# Substitutions in a minibinder against the mimivirus R842 BTB domain

The starting design is an 87-residue minibinder that lays its first and third helices against the BTB domain of R842, a putative BTB/POZ domain-containing protein from Acanthamoeba polyphaga mimivirus. All structures here are predicted, and the binding outcomes are computed from them rather than measured.

Target: SDVKLILKDNNKELSLNLHKIVLFTHCKFFQAMFVGFEESTKKEVVLNVQNVDICRDIIKEFYGFKSPSVT

Starting design: MSIKELLDILDNKEKLISGLRDEFVNLLGDNGPEVDKLLNIIADQKAKAEAVGAAQGSKKEIARAAANAARAATAQLEKIFTLLVKN

Folding the sequences together gives this model.
């Protein structure tokens, strides 16, 4: 991985070790984030979200159709 | 990829989103309908994949259906993700 994404909501935070190329190619939100010079050089990004678990699940869908390891 | 594999992928994605629907809608408030748009997109792509299977579509036609399904679902998911980020 080349970026650590920290998702925070009101109850908890979750750290994900991810790949900028996957996020960049699958999500315009991250495309816009990474074109800024400051974010494009960071190895750690903090993102405040409304629900960590749901956002984690959406990010897993960007990695493809395969389910994460849980079933 | 076979048409059966494509339909299984779409069915599993539909089940996952449907299982989380109430949580999505509660978090999105006025933007709750964007989740229903995602489910409609998945249902439409399942129908198109079923049509390709019923027409005994070639490997090329199956690959195109899979690419179209992935593109459409991902586009709506990125919109929903953006709405879940706090401003």
């Amino acid at each position: 991985s080349d970026v650590k994404l920290i998702l925070k909501d009101n109850n908890k935070e979750l750290s994900l070790n991810l790949h900028k190329i996957v996020l960049f190619t699958h999500c315009k939100f991250f495309q816009a984030m990474f074109v800024g010079f400051e974010e494009s050089t960071k190895k750690e990004v903090v993102l405040n979200v409304q629900n960590v678990d749901i956002c984690r699940d959406i990010i897993k869908e960007f990695y493809g159709f395969k389910s994460p390891s849980v079933t | 990829m076979s048409i059966k594999e494509l339909l299984d992928i779409l069915d599993n994605k539909e089940k996952l989103i449907s299982g989380l629907r109430d949580e999505f809608v509660n978090l999105l408030g006025d933007n709750g309908p964007e989740v229903d748009k995602l489910l409609n997109i998945i249902a439409d792509q399942k129908a198109k994949a079923e049509a390709v299977g019923a027409a005994q579509g070639s490997k090329k036609e199956i690959a195109r259906a899979a690419a179209n399904a992935a593109r459409a679902a991902t586009a709506q998911l990125e919109k929903i993700f953006t709405l879940l980020v706090k401003n």

On binder helix 3, Phe81 sits among the target's Phe29, Phe30, Leu47, Cys55, Ile58 and Ile59. Just beyond it, the binder's backbone hydrogen-bonds to target Asn48 and Gln50. From helix 1, Phe24 rests against target Ile54 and Ile58, while Lys13 forms a salt bridge with target Glu61.

## Round 1: I17W

I17W greatly improves predicted binding. Ile17, on binder helix 1, has no stable contact with the target, whereas tryptophan reaches the target's Asp57, Ile58 and Glu61. Its broad ring probably covers helical surface that isoleucine cannot reach. This variant becomes the baseline.

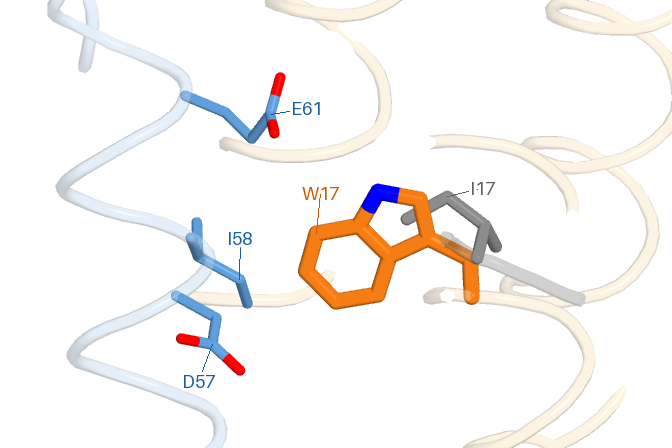
I17W beside target Asp57, Ile58 and Glu61, with the old side chain gray, the new one orange and target residues blue. Only one of the repeated predictions is pictured each time, with dashes for its possible hydrogen bonds; the description keeps to bonds found in a majority of the models.

## Round 2: E78A

With E78A, predicted binding improves. Glu78, on binder helix 3, touches target Cys27 and Lys28 and hydrogen-bonds to the latter's backbone. Alanine gives up that bond and lies against target Cys27 and Phe62, suggesting that a small nonpolar group suits this spot better than a carboxylate. Ala78 is carried forward.

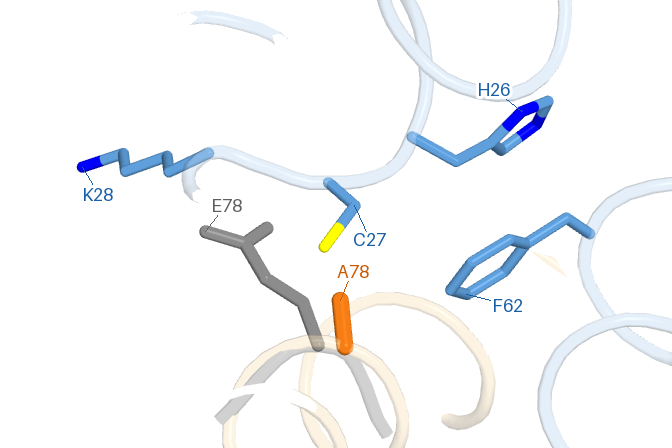
E78A with target His26, Cys27, Lys28 and Phe62.

## Round 3: L83T/V85F

L83T/V85F sharply reduces predicted binding. In the binder's tail, Phe85 adds target Leu47 and Val49 to valine's contact with Phe29, but binder position 83 loses its backbone hydrogen bond to target Gln50. Either substitution might displace the tail, and neither is kept.

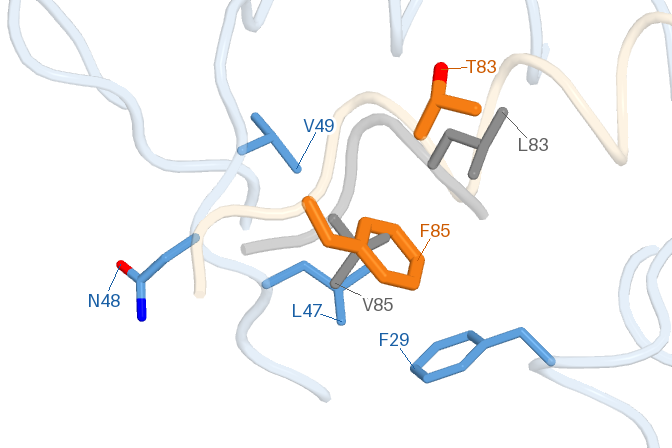
L83T/V85F near target Phe29, Leu47, Asn48 and Val49.

## Round 4: L77W

Predicted binding falls with L77W. On binder helix 3, both side chains touch target Ile58 and Glu61. However, binder Trp17 stops packing against those residues, though it gains a hydrogen bond to Glu61. The two tryptophans appear to compete for one surface, and Leu77 stays.

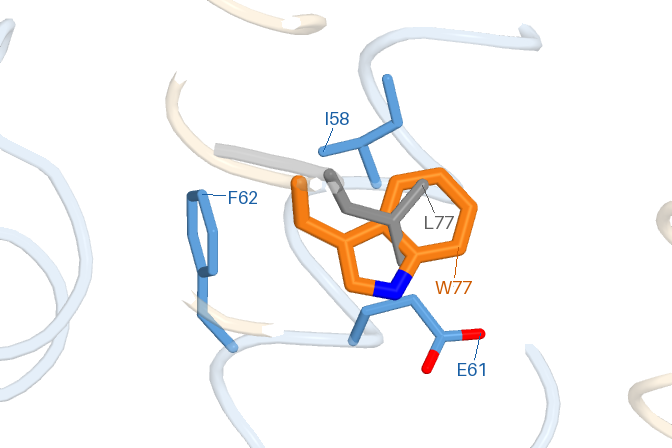
L77W with target Ile58, Glu61 and Phe62.

## Round 5: T74Q/V85Y

The pair T74Q/V85Y reduces predicted binding. Gln74, on binder helix 3, retains threonine's contacts and adds a hydrogen bond to target His26, while binder Tyr85 reaches target Leu47 as well as Phe29. These added contacts do not explain the decline. The baseline stands.

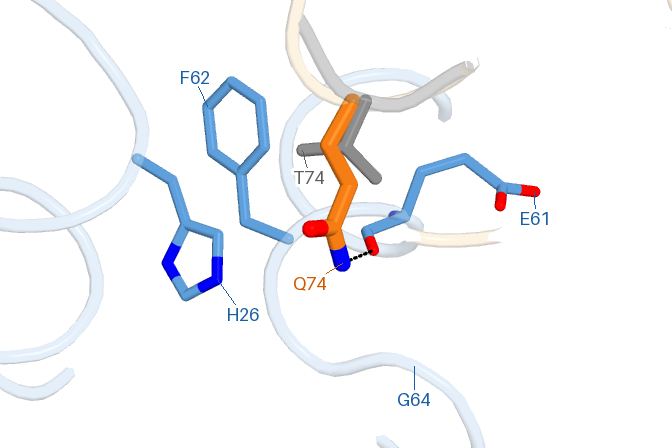
T74Q among target His26, Glu61, Phe62 and Gly64.

## Round 6: L27R/F81Y

L27R/F81Y greatly reduces predicted binding and is dropped. The binder can no longer be placed reliably on the target. In the baseline, its Leu27 touches target Gln50 and Asn51 from helix 1, and its Phe81 fills the hydrophobic pocket. Burying a tyrosine hydroxyl there could be costly, but the arginine may also contribute.

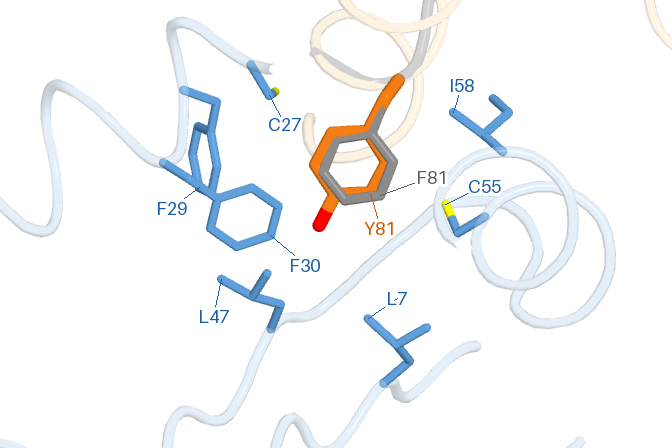
F81Y with target Phe29, Phe30, Leu47, Cys55 and Ile58.

## Round 7: L77K/I80F

Predicted binding drops steeply with L77K/I80F. Binder Lys77 keeps leucine's partners and adds a salt bridge to target Glu61, while position 80, on the same helix, only grazes target Ile58 before and after. Binder Trp17 loses its packing against target Asp57 and Glu61. As in round 4, disturbing Trp17 may matter, although the two substitutions cannot be separated. Neither is retained.

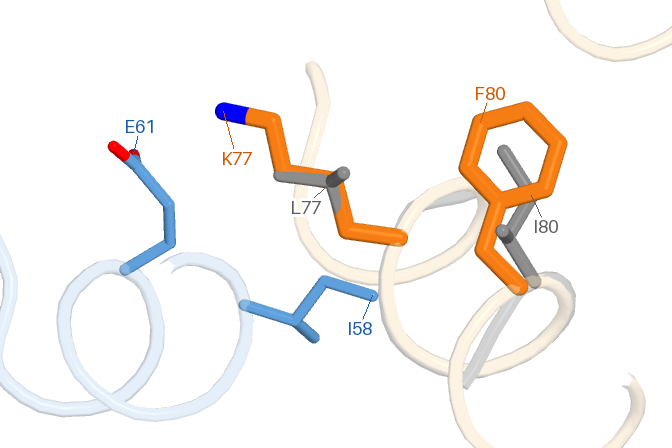
L77K/I80F beside target Ile58 and Glu61.

## Round 8: L27A/V85A

L27A/V85A lowers predicted binding. Binder Ala85 still touches target Phe29, but Ala27 scarcely reaches target Gln50 and Asn51. Nearby, binder Glu23 loses its hydrogen bond to target Asn51. Shortening both side chains may loosen the interface's edge, despite new contacts along helix 3. The baseline is kept.

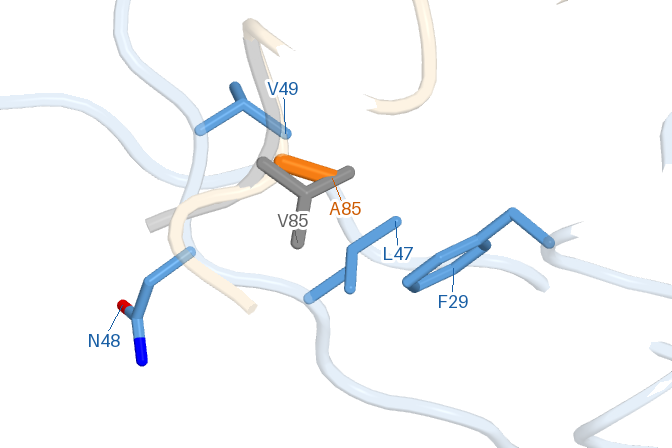
V85A near target Phe29, Leu47, Asn48 and Val49.

## Round 9: L84D

With L84D, predicted binding is greatly reduced, and no dependable bound arrangement emerges. Leu84, at the end of binder helix 3, lies against target Cys55 and shares a backbone hydrogen bond with target Gln50. Aspartate would probably bury an unpaired charge beside the hydrophobic pocket. Leu84 remains.

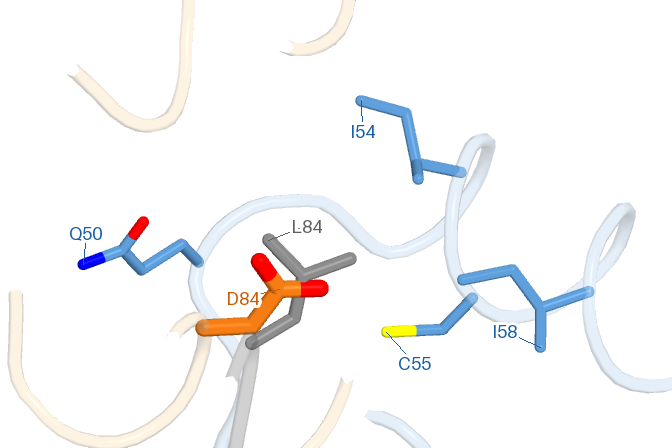
L84D with target Gln50, Ile54, Cys55 and Ile58.

## Round 10: K86I

K86I leaves predicted binding essentially unchanged and is not adopted. In the binder's tail, isoleucine loses lysine's hydrogen bond to target Asn10. It preserves the backbone bond to target Asn48 and the packing along Asn48, Val49 and Gln50, so the Asn10 bond seems dispensable.

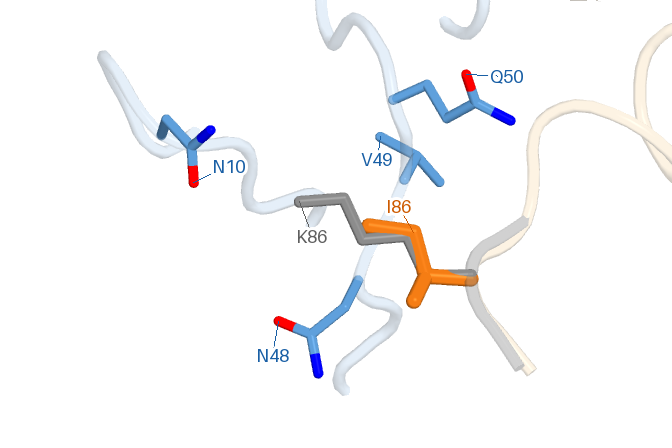
K86I beside target Asn10, Asn48, Val49 and Gln50.

## Round 11: K86R

Predicted binding holds about level with K86R. Arginine keeps lysine's contacts and adds a hydrogen bond to the backbone of target Val49. All three residues tried here pair with the backbone of target Asn48, which may matter more than side-chain identity. The baseline keeps Lys86.

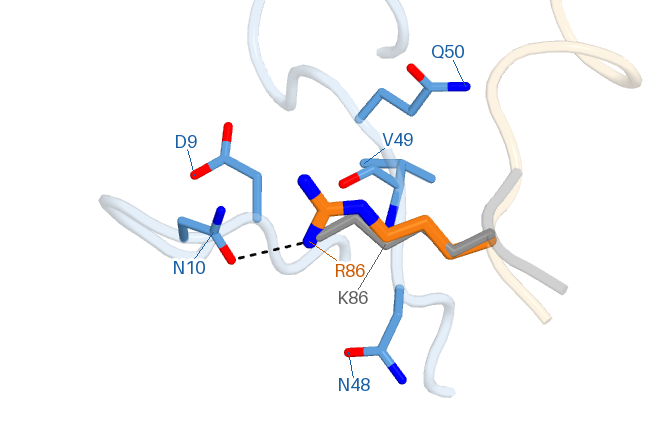
K86R with target Asn10, Asn48, Val49 and Gln50.

## Round 12: L27M

L27M makes little difference to predicted binding. Methionine touches target Gln50 and Asn51, as leucine does, and also reaches Ile54. The two similarly sized nonpolar side chains seem interchangeable here, and binder Leu27 stays.

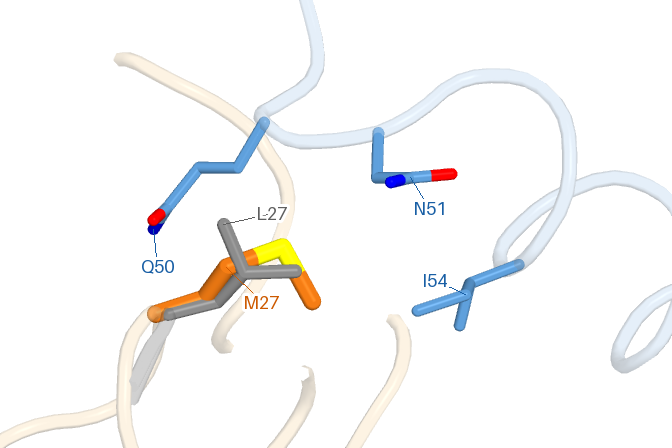
L27M near target Gln50, Asn51 and Ile54.

## Round 13: F24L/A70H

F24L/A70H improves predicted binding. On binder helix 3, the baseline's Ala70 has no persistent target contact, whereas histidine hydrogen-bonds to target His26 and rests against Phe62. On helix 1, Leu24 keeps phenylalanine's contact with target Ile54 but loses Ile58. Binder Trp17 also gains a hydrogen bond to target Glu61. The new contacts plausibly help, but neither substitution is tested alone. Both enter the baseline.

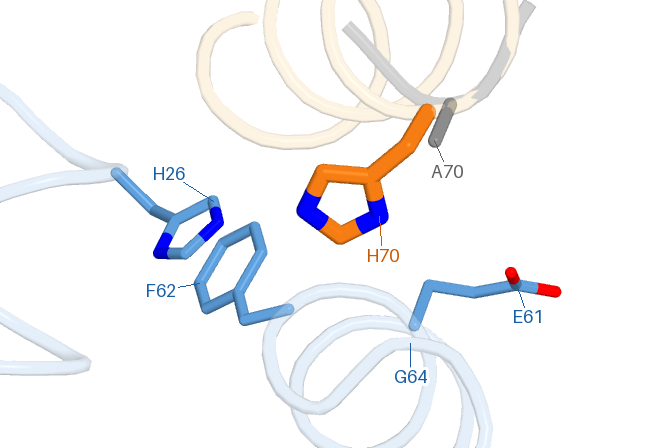
A70H among target His26, Glu61, Phe62 and Gly64.

## Round 14: L24A

After L24A, predicted binding is about the same. Alanine only brushes target Ile54, but binder Trp17 and Leu84 now touch that residue, perhaps making up for the shorter side chain. Leu24 is retained.

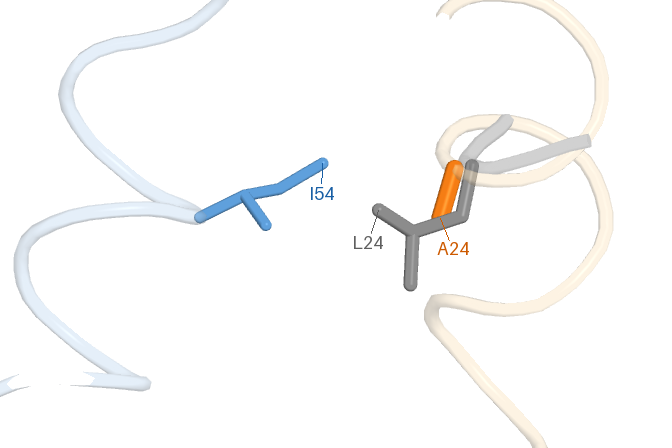
L24A beside target Ile54.

## Round 15: T82I

T82I has no clear effect on predicted binding. Thr82, on binder helix 3, touches target Phe29, and isoleucine adds target Cys27. More nonpolar surface at the pocket's rim apparently offers little, and the baseline stands.

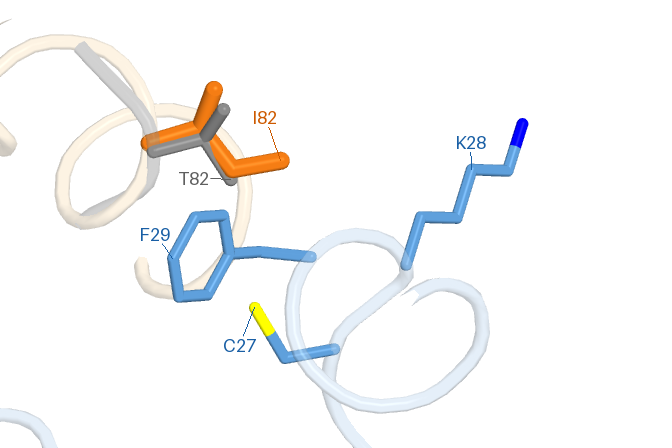
T82I with target Cys27, Lys28 and Phe29.

## Round 16: L27F/H70F

Predicted binding is effectively unchanged by L27F/H70F. Binder Phe27 settles against target Gln50, Asn51 and Ile54, which the baseline's leucine only skims, and its backbone hydrogen-bonds to Gln50. Binder Phe70 trades histidine's hydrogen bond and its contact with target Phe62 for packing against target His26 and Gly64. The effects may cancel, or both may be small. Neither substitution is kept.

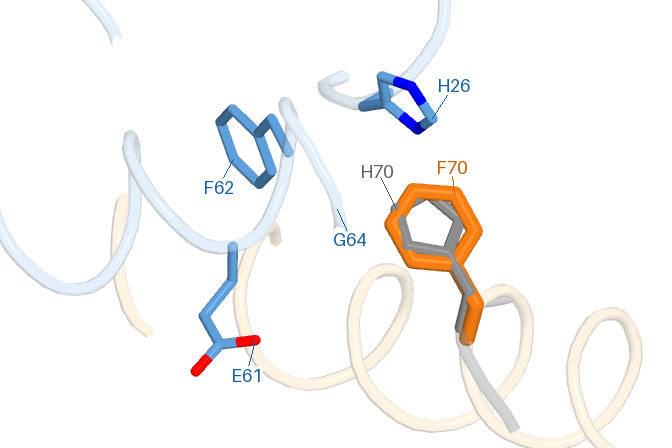
H70F near target His26, Glu61, Phe62 and Gly64.

## The resulting design: I17W/F24L/A70H/E78A

The best design of the series is the baseline set in round 13. Its predicted binding is greatly improved over the start, and its interface is modelled with confidence.

Final design: MSIKELLDILDNKEKLWSGLRDELVNLLGDNGPEVDKLLNIIADQKAKAEAVGAAQGSKKEIARAAANAHRAATAQLAKIFTLLVKN

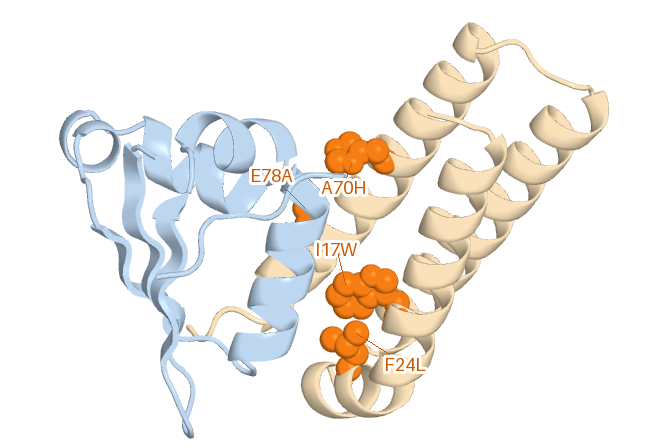
The final complex, with the target pale blue, the binder pale orange and side chains that differ from the start as orange spheres.

## What this target wants from a binder

The predictions favor a nonpolar core on binder helix 3: Phe81 in the pocket around target Phe30 and Leu47, Leu84 against target Cys55, and Leu77 against target Ile58. Beside this core, they favor a large aromatic residue at binder position 17 and a small nonpolar one at 78. Binder His70, facing target His26, is favored in combination with Leu24.

The binder's C-terminal end appears to rely on backbone hydrogen bonds to target Asn48 and Gln50. Binder positions 24, 82 and 86 tolerate some variation, and position 27 accepts other sizeable nonpolar residues.

The predictions argue against aspartate at binder position 84 and tryptophan at 77. Tyr81, Lys77 and replacements for Val85 also warrant caution, though each appears only alongside another substitution. An added hydrogen bond or salt bridge does not by itself ensure better predicted binding, especially when neighboring packing is lost.